# Fitting a nanobody to a Streptomyces peptidase inhibitor

A site that mixes aromatic rings, small polar side chains, charges and exposed backbone poses an awkward chemical problem. A binder has to cover the greasy parts while giving each polar group it buries a partner to replace water. The target here, a peptidase inhibitor family I36 protein from Streptomyces, presented such a surface.

Target sequence: MKGVRAKAAIASGAVLLAGLGMAATASPAQAAKSDCSSGALCAWLSSSYAGTPGQVWGNNTDLRQYNKFNDAGSVYNNGNSCDVRLYTLKNYEGRTYLLKRGYSISALKTHFADGRFKYGIASNKWVC

Starting nanobody (VHH) sequence: QWQLVESGGGLVQAGGSLRLSCTASGRISSNYYIGWYRQTAGNEREWVAYILGPGTTKYADSVKGRFTISRDNAKNTVYLQMNSLKPEDTAVYYCAAARYSGGGGYIDLDKASWGQGTPVTVSS

A model of the two together, with the target as the first chain:
């Protein structure tokens, strides 16, 4: 007779319950300017901030290397205090637009009559 | 690409406090972004706070003065201390991690690692 029947198998029931809330995980397809972090210039591939953004901080001489800017459909200046100048060419060249702090463009490719950002944003410089 | 695990959520009365943790499976370097996001059912996700590699922190206006983000590099963990909680803070909280690319600090949230989320309920 050997049988220390260890009734030690206790907490097993509680384990099963923990994982059930995972169905509430955030949908990556939600459109939101609110995904844009403080201090960043954000861009989405689609108009109206659909999907998830790419974000940059500081001045950038070549945004064309980043798909979200190279093919931007919408853009948001969530900078802390400064406006941001958007450029049609790399290295702060070409035609520009001063996107004021806190302002956004929901349909970037069609917003300007001259089509200047139809093919995205090539560089940016903060204007303080 | 890191695997992230959030913990520390739960039920708390208004005015109470919780500390959330986001633990990474890999080493956190000075070139990382760690952000906290939150979402309620049927609403858009919103950014809450971030910490950048050198230690720069920023907060959404709705949580400034109440929430504090910090890190412990030895434990590969980022914390969100949430004080003076309100019913409006009820949400599932997610952490996201992305390595910087480019000299200007570009991140793409589509390429970020996301945790599974930790629910927070603030009762009145």
């Amino acid at each position: 007779m050997k049988g220390v029947r260890a009734k030690a198998a206790i907490a097993s029931g509680a384990v099963l319950l923990a994982g059930l809330g995972m169905a509430a995980t955030a949908s990556p397809a939600q459109a939101a300017k609110s995904d844009c972090s403080s201090g960043a210039l954000c861009a989405w591939l689609s108009s109206s901030y659909a999907g998830t953004p790419g974000q940059v901080w500081g001045n950038n001489t070549d945004l064309r290397q980043y798909n979200k800017f190279n093919d931007a459909g919408s853009v948001y200046n969530n900078g802390n205090s400064c406006d941001v100048r958007l450029y049609t060419l790399k290295n702060y060249e070409g035609r520009t637009y001063l996107l004021k702090r806190g302002y956004s463009i929901s349909a970037l490719k069609t917003h300007f009559a001259d089509g200047r950002f139809k093919y995205g944003i090539a560089s940016n410089k903060w204007v303080c | 690409q890191w695997q992230l695990v959030e913990s520390g959520g739960g039920l708390v009365q208004a005015g109470g406090s919780l500390r959330l943790s986001c633990t990474a499976s890999g080493r956190i370097s000075s070139n990382y972004y760690i952000g906290w996001y939150r979402q309620t059912a049927g609403n858009e996700r919103e950014w809450v706070a971030y910490i950048l590699g050198p230690g720069t922190t920023k907060y959404a206006d709705s949580v400034k003065g109440r929430f504090t983000i910090s890190r412990d590099n030895a434990k590969n963990t980022v914390y969100l201390q949430m004080n003076s909680l309100k019913p409006e803070d009820t949400a599932v909280y997610y952490c996201a991690a992305a390595r910087y690319s480019g000299g200007g600090g570009y991140i793409d949230l589509d390429k970020a690692s996301w945790g599974q989320g930790t629910p927070v309920t603030v009762s009145s």

All structures and binding effects below were computed, and none was measured. Each candidate was made from the incumbent, the best design so far, and compared with it. Swaps always refer to the nanobody, and numbering runs sequentially along each chain rather than following an antibody scheme.

## 1. Y50L

Tyr50 in CDR2 lay against the target's Ser37 and Trp57, and hydrogen-bonded to Trp57 and the Ser38 backbone. Replacing it with leucine was computed to be strongly unfavorable. Leu50 only grazed the two serines, and the backbone bond from binder Gly104 to target Trp57 vanished. Hydrophobicity alone apparently could not replace tyrosine's reach and hydroxyl.

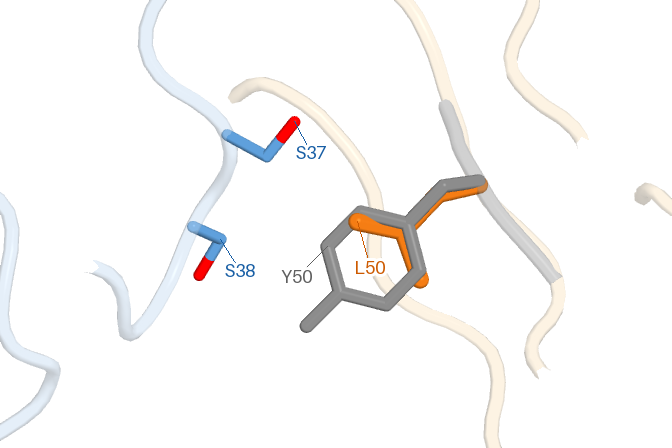
Y50L beside target Ser37 and Ser38, with the old binder laid onto the new pose, the old side chain gray, the new one orange and target residues blue. The close-ups each come from a single predicted structure, whose polar contacts are dashed; the description keeps to bonds found in a majority of the models.

## 2. Y50E

Glutamate was next to replace Tyr50 beside target Ser37, Ser38 and Trp57. The computed effect was heavily unfavorable. Glu50 hydrogen-bonded to Ser37, but the nanobody shifted, its Gly104 losing the bond to target Trp57 and its Leu109 leaving target Asp35. A polar tip without the ring was probably insufficient too.

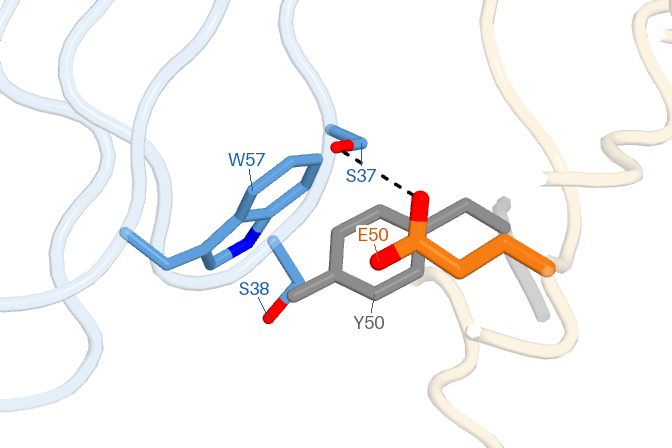
Y50E with target Ser37, Ser38 and Trp57.

## 3. Y33S + G102Y

Tyr33 in CDR1 hydrogen-bonded to target Ser37 and leaned on Trp57, while Gly102 in CDR3 brushed target Tyr66. Together, the swaps were computed to be very unfavorable. No reliable binding arrangement emerged. Removing a ring from beside Trp57 may have hurt, but so may adding bulk to CDR3.

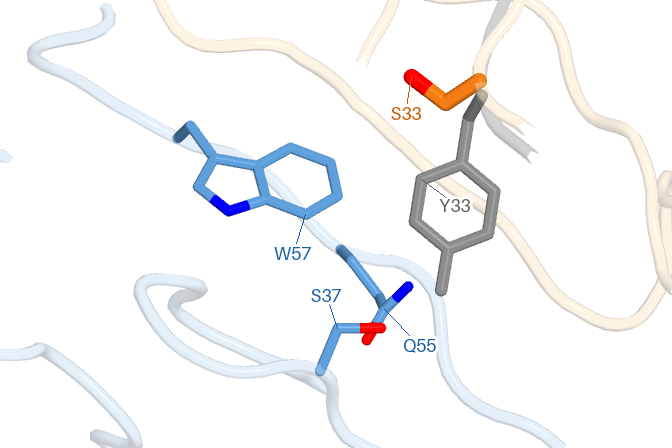
Y33S near target Ser37, Gln55 and Trp57, with the variant laid onto the earlier design's pose.

## 4. Y106H + I107S

In CDR3, Tyr106 nestled among target Gly54, Val56, Tyr66 and Phe69. Its neighbor Ile107 rested on target Gln55 and Trp57 and paired with the Gln55 backbone. Computation rated this candidate strongly unfavorable. Its placement on the target was uncertain. Both swaps removed nonpolar surface, a plausible cause, though their shares could not be separated.

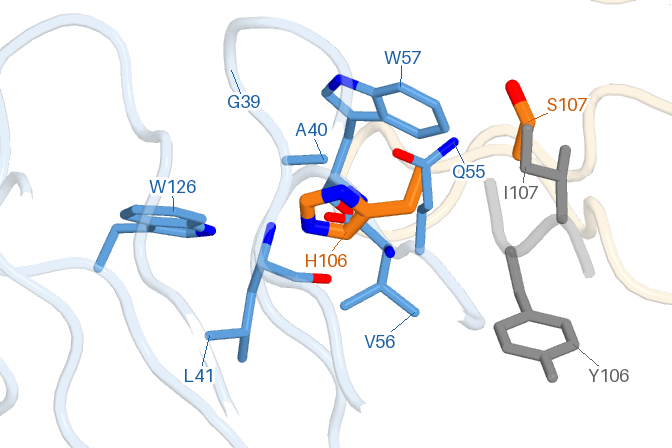
Y106H + I107S near target Gln55, Val56 and Trp57, with the variant laid onto the earlier design's pose.

## 5. Y106S

Here only Tyr106 changed, putting serine where a ring had met target Gly54, Val56, Tyr66 and Phe69. This was computed to be unfavorable by a wide margin, and the complex could not be modelled with confidence. Serine has a hydroxyl too, but was presumably much too small to cover this largely hydrophobic patch.

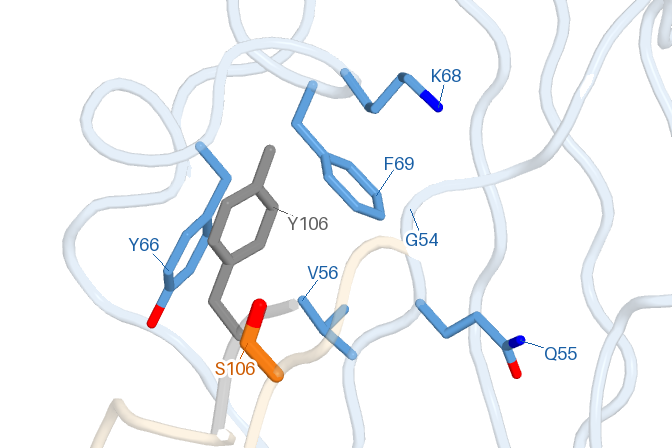
Y106S with target Gly54, Val56, Tyr66 and Phe69.

## 6. K58N

Lys58 in CDR2, which only skimmed target Ser38 and Asn80, became asparagine. The swap was computed to be favorable, and this candidate became the incumbent. Asn58 made just a glancing contact with Ser38, but the nanobody resettled, and the backbone bond to target Trp57 passed from binder Gly104 to Gly105. The gain may have come from that adjustment, since the local contacts did not explain it.

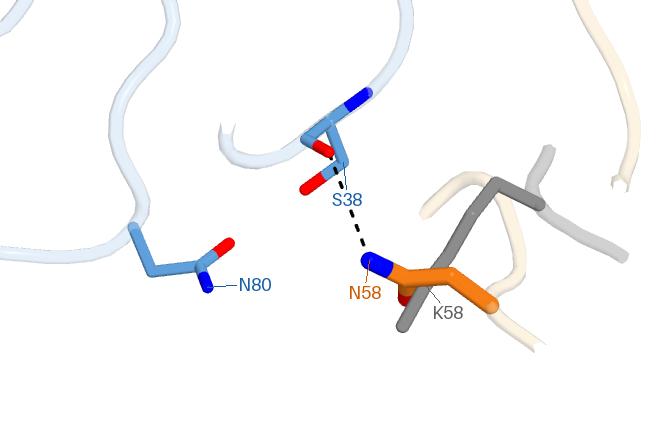
K58N with target Ser38 and Asn80.

## 7. G105D

With K58N carried forward, aspartate replaced Gly105, now the backbone partner of target Trp57. The computed result was sharply unfavorable. Asp105 kept the backbone bond, yet the binder moved and its Ile107 no longer rested on target Gln55. The loop may have needed glycine's small size or conformational freedom here.

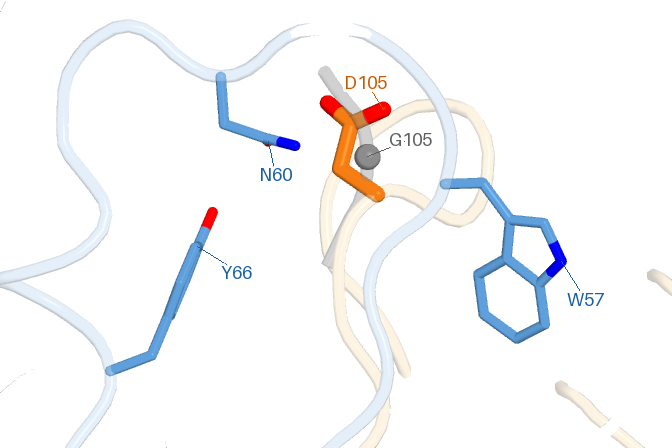
G105D with target Trp57, Asn60 and Tyr66.

## 8. D110S

Asp110 in CDR3 formed a salt bridge with target Lys68 and hydrogen-bonded to Thr52 through side chain and backbone. Serine in its place was computed to be roughly neutral, so the incumbent stayed. Ser110 retained the backbone bond to Thr52 and hydrogen-bonded to Lys68, while a shift drew binder Leu109 off target Asp35. A neutral polar contact seemed able to stand in for this salt bridge.

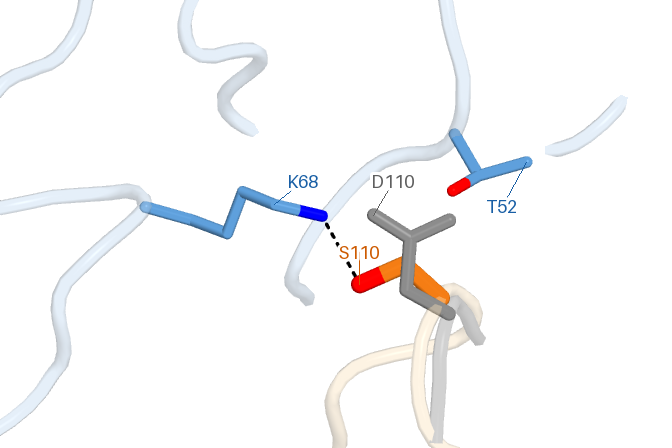
D110S with target Thr52 and Lys68.

## 9. N58Y + G105W

Large aromatics replaced Asn58, which lightly touched target Ser38, and Gly105, which bonded to the backbone of target Trp57. The pair came out of the computation as highly unfavorable, with no trustworthy pose to inspect. Crowding at position 105 would fit the G105D result, although the loss of Asn58 could also have contributed.

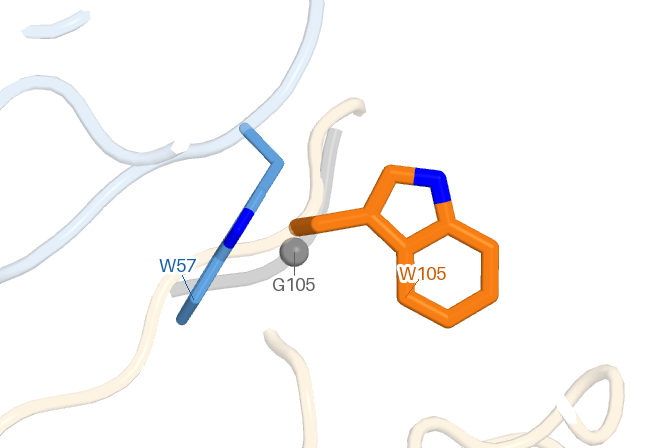
G105W with target Trp57.

## 10. Y50N

In the incumbent, Tyr50 still sat against target Ser37 and Trp57 and hydrogen-bonded to the latter. Asparagine there was computed to be strongly unfavorable. Asn50 hardly reached Ser37, Ser38 or Trp57. In the altered pose, binder Leu52 met target Trp57 and the binder's Gly102 backbone bonded to target Tyr66, evidently without making up the loss. Like leucine and glutamate, asparagine probably lacked the necessary combination of a broad ring and a distant hydroxyl.

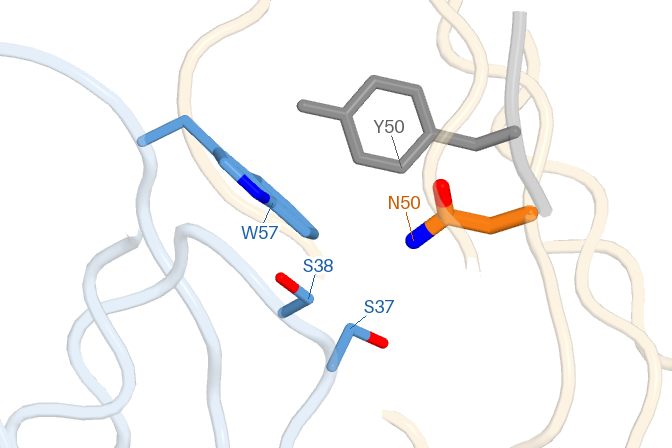
Y50N with target Ser37, Ser38 and Trp57.

## 11. P54D + G105Y

This candidate changed Pro54 in CDR2, which had no lasting contact with the target, and Gly105, the backbone partner of target Trp57. It was computed to be unfavorable. Asp54 found no steady partner either. Tyr105 kept the backbone bond and laid its ring on Trp57, and as the binder moved, its Gly104 backbone bonded to target Tyr66. These added contacts did not explain the decline, which might reflect a cost in loop shape from losing the proline, the glycine or both.

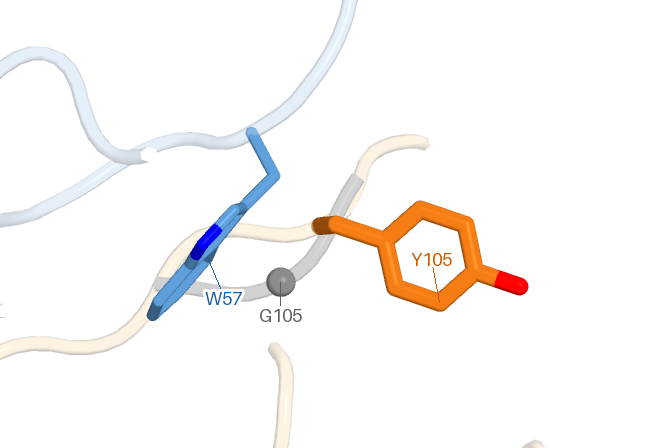
G105Y with target Trp57.

## 12. Y33W + G104K

Tyr33 hydrogen-bonded to target Ser37 and pressed against Trp57, while binder Gly104 sat at the fringe of target Trp57, Asn59 and Asn60. Swapping both had a large unfavorable computed effect. Trp33 engaged Ser37, Gln55 and Trp57 of the target only faintly, and Lys104 merely brushed Trp57 and Asn60. The repositioned binder gained a bond from its Tyr37 to the target's Asp35 backbone, but its Ile107 lost packing against target Gln55. Tryptophan may have fitted tyrosine's space poorly, though the lysine could share the blame.

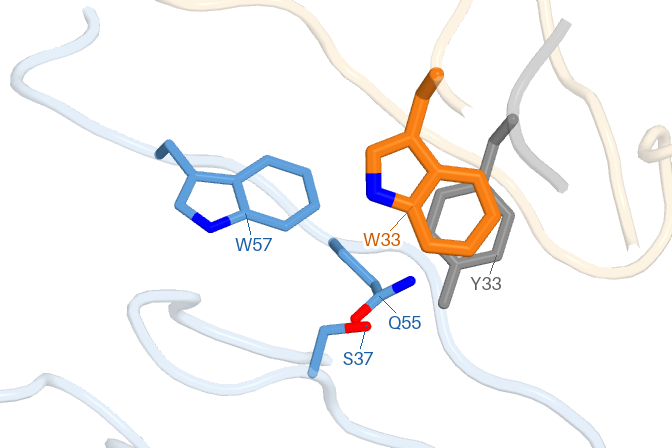
Y33W with target Ser37, Gln55 and Trp57.

## 13. L52R

Arginine replaced Leu52, a CDR2 residue with no consistent target contact in the incumbent. The change was computed to be favorable and joined K58N in a new incumbent. The pose adjusted, and Arg52 lay against target Trp57. Arginine's length and flat, positively charged end suit an electron-rich indole ring, which may account for the gain.

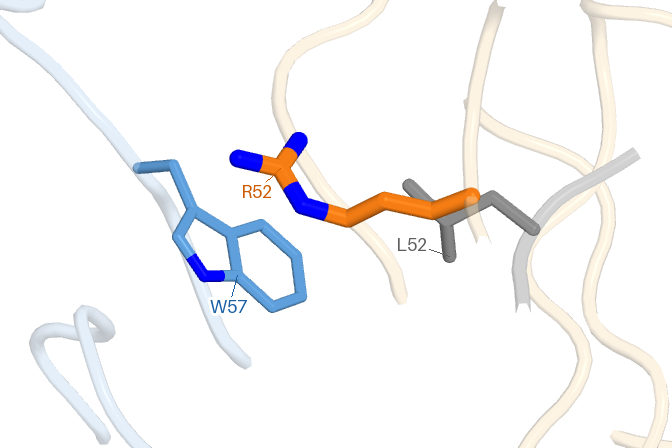
L52R with target Trp57.

## 14. D108G

Asp108 in CDR3 sat against target Lys68 and formed a salt bridge with it. Removing the side chain was computed to be severely unfavorable. Gly108 had no stable contact, and the binder shifted. Its Gly105 and Asp110 lost their backbone bonds to target Trp57 and Thr52 respectively, and its Ile107 lost packing on target Gln55. The salt bridge probably helped anchor the whole loop, and glycine's flexibility may have compounded the loss.

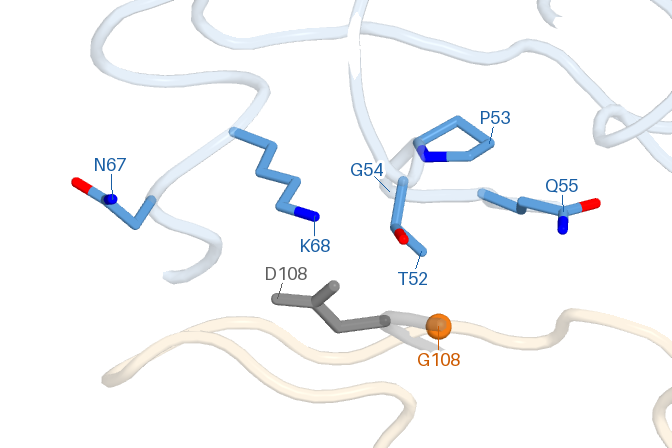
D108G with target Thr52, Gln55, Asn67 and Lys68.

## 15. I34V + Y100L

Ile34 in CDR1 made no persistent contact with the target, whereas Tyr100 in CDR3 leaned on target Trp57. Trimming both was computed to be favorable, and the pair was carried into the incumbent. Val34 remained out of steady contact, Leu100 only grazed Trp57, and the pose changed. The contacts offered no explanation. Smaller side chains might have let the loops settle better, but neither swap was tested alone.

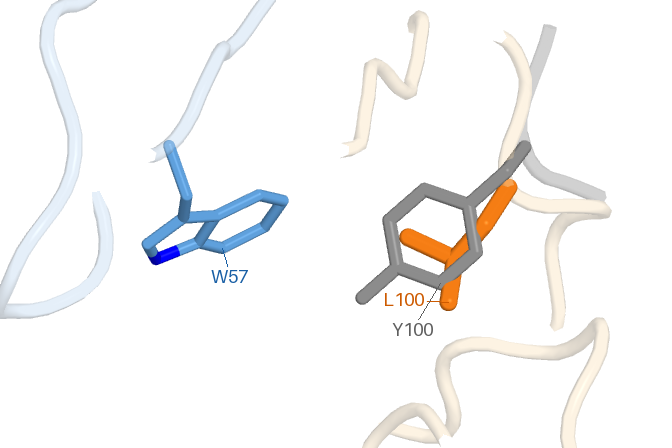
Y100L beside target Trp57, with the old binder laid onto the new pose.

## 16. L109V

Leu109 in CDR3 spanned target Asp35 and Pro53 and paired with the Pro53 backbone. Shortening it to valine proved strongly unfavorable in the computation. Val109 preserved the backbone bond and touched target Thr52, Pro53 and Gln55, but no longer reached Asp35. D110S had lost that contact with little effect, so valine's branching close to the backbone may also have mattered.

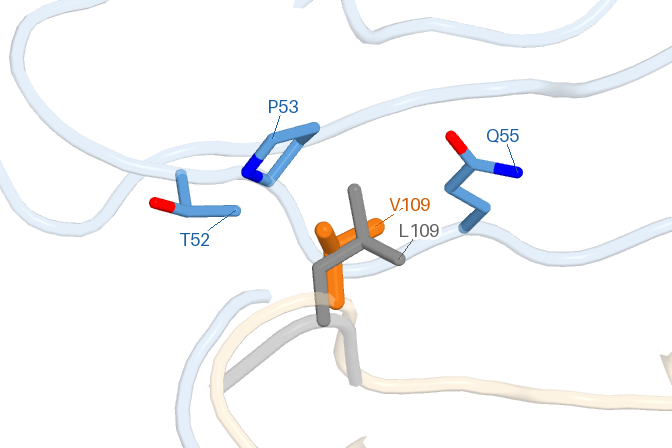
L109V with target Thr52, Pro53 and Gln55, with the old binder laid onto the new pose.

## The final design

The best design overall carried I34V + L52R + K58N + Y100L, and its binding was computed to be far more favorable than that of the start. In its confidently predicted interface, binder Asn58 hydrogen-bonded to target Asn80.

Final sequence: QWQLVESGGGLVQAGGSLRLSCTASGRISSNYYVGWYRQTAGNEREWVAYIRGPGTTNYADSVKGRFTISRDNAKNTVYLQMNSLKPEDTAVYYCAAARLSGGGGYIDLDKASWGQGTPVTVSS

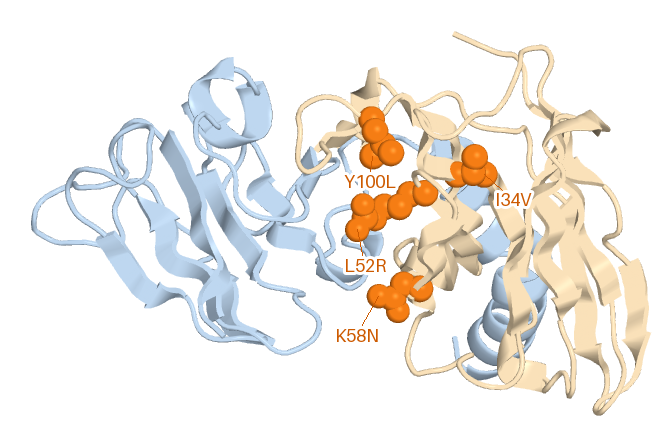
The whole final complex, with the target pale blue, the binder pale orange and side chains that differ from the start as orange spheres.

## What this target wants from a binder

The predictions favored surrounding target Trp57 with the binder's Tyr33, Tyr50, Arg52 and Ile107. Position 50 appeared to need both ring and hydroxyl, and a long cationic side chain did better than leucine at 52. Nearby, asparagine was preferred to lysine at 58.

They also favored a CDR3 that ran along the target's backbone, with binder Gly105, Ile107 and Leu109 bonding to target Trp57, Gln55 and Pro53. That stretch did best with tyrosine at 106 over the hydrophobic patch, aspartate at 108 facing target Lys68, and leucine at 109, while 110 tolerated a small neutral polar residue. The binder's framework residues Tyr37, Glu44, Arg45 and Trp47 contacted the target between Ala32 and Ser38, but were never varied.

The predictions argued against replacing Tyr50, shrinking Tyr106 or Leu109, and removing Asp108. Every candidate that altered Gly105 or Tyr33 also fared worse, though Tyr33 was changed only alongside other swaps. Extra bulk was no dependable route to better predicted binding, even when it added contacts.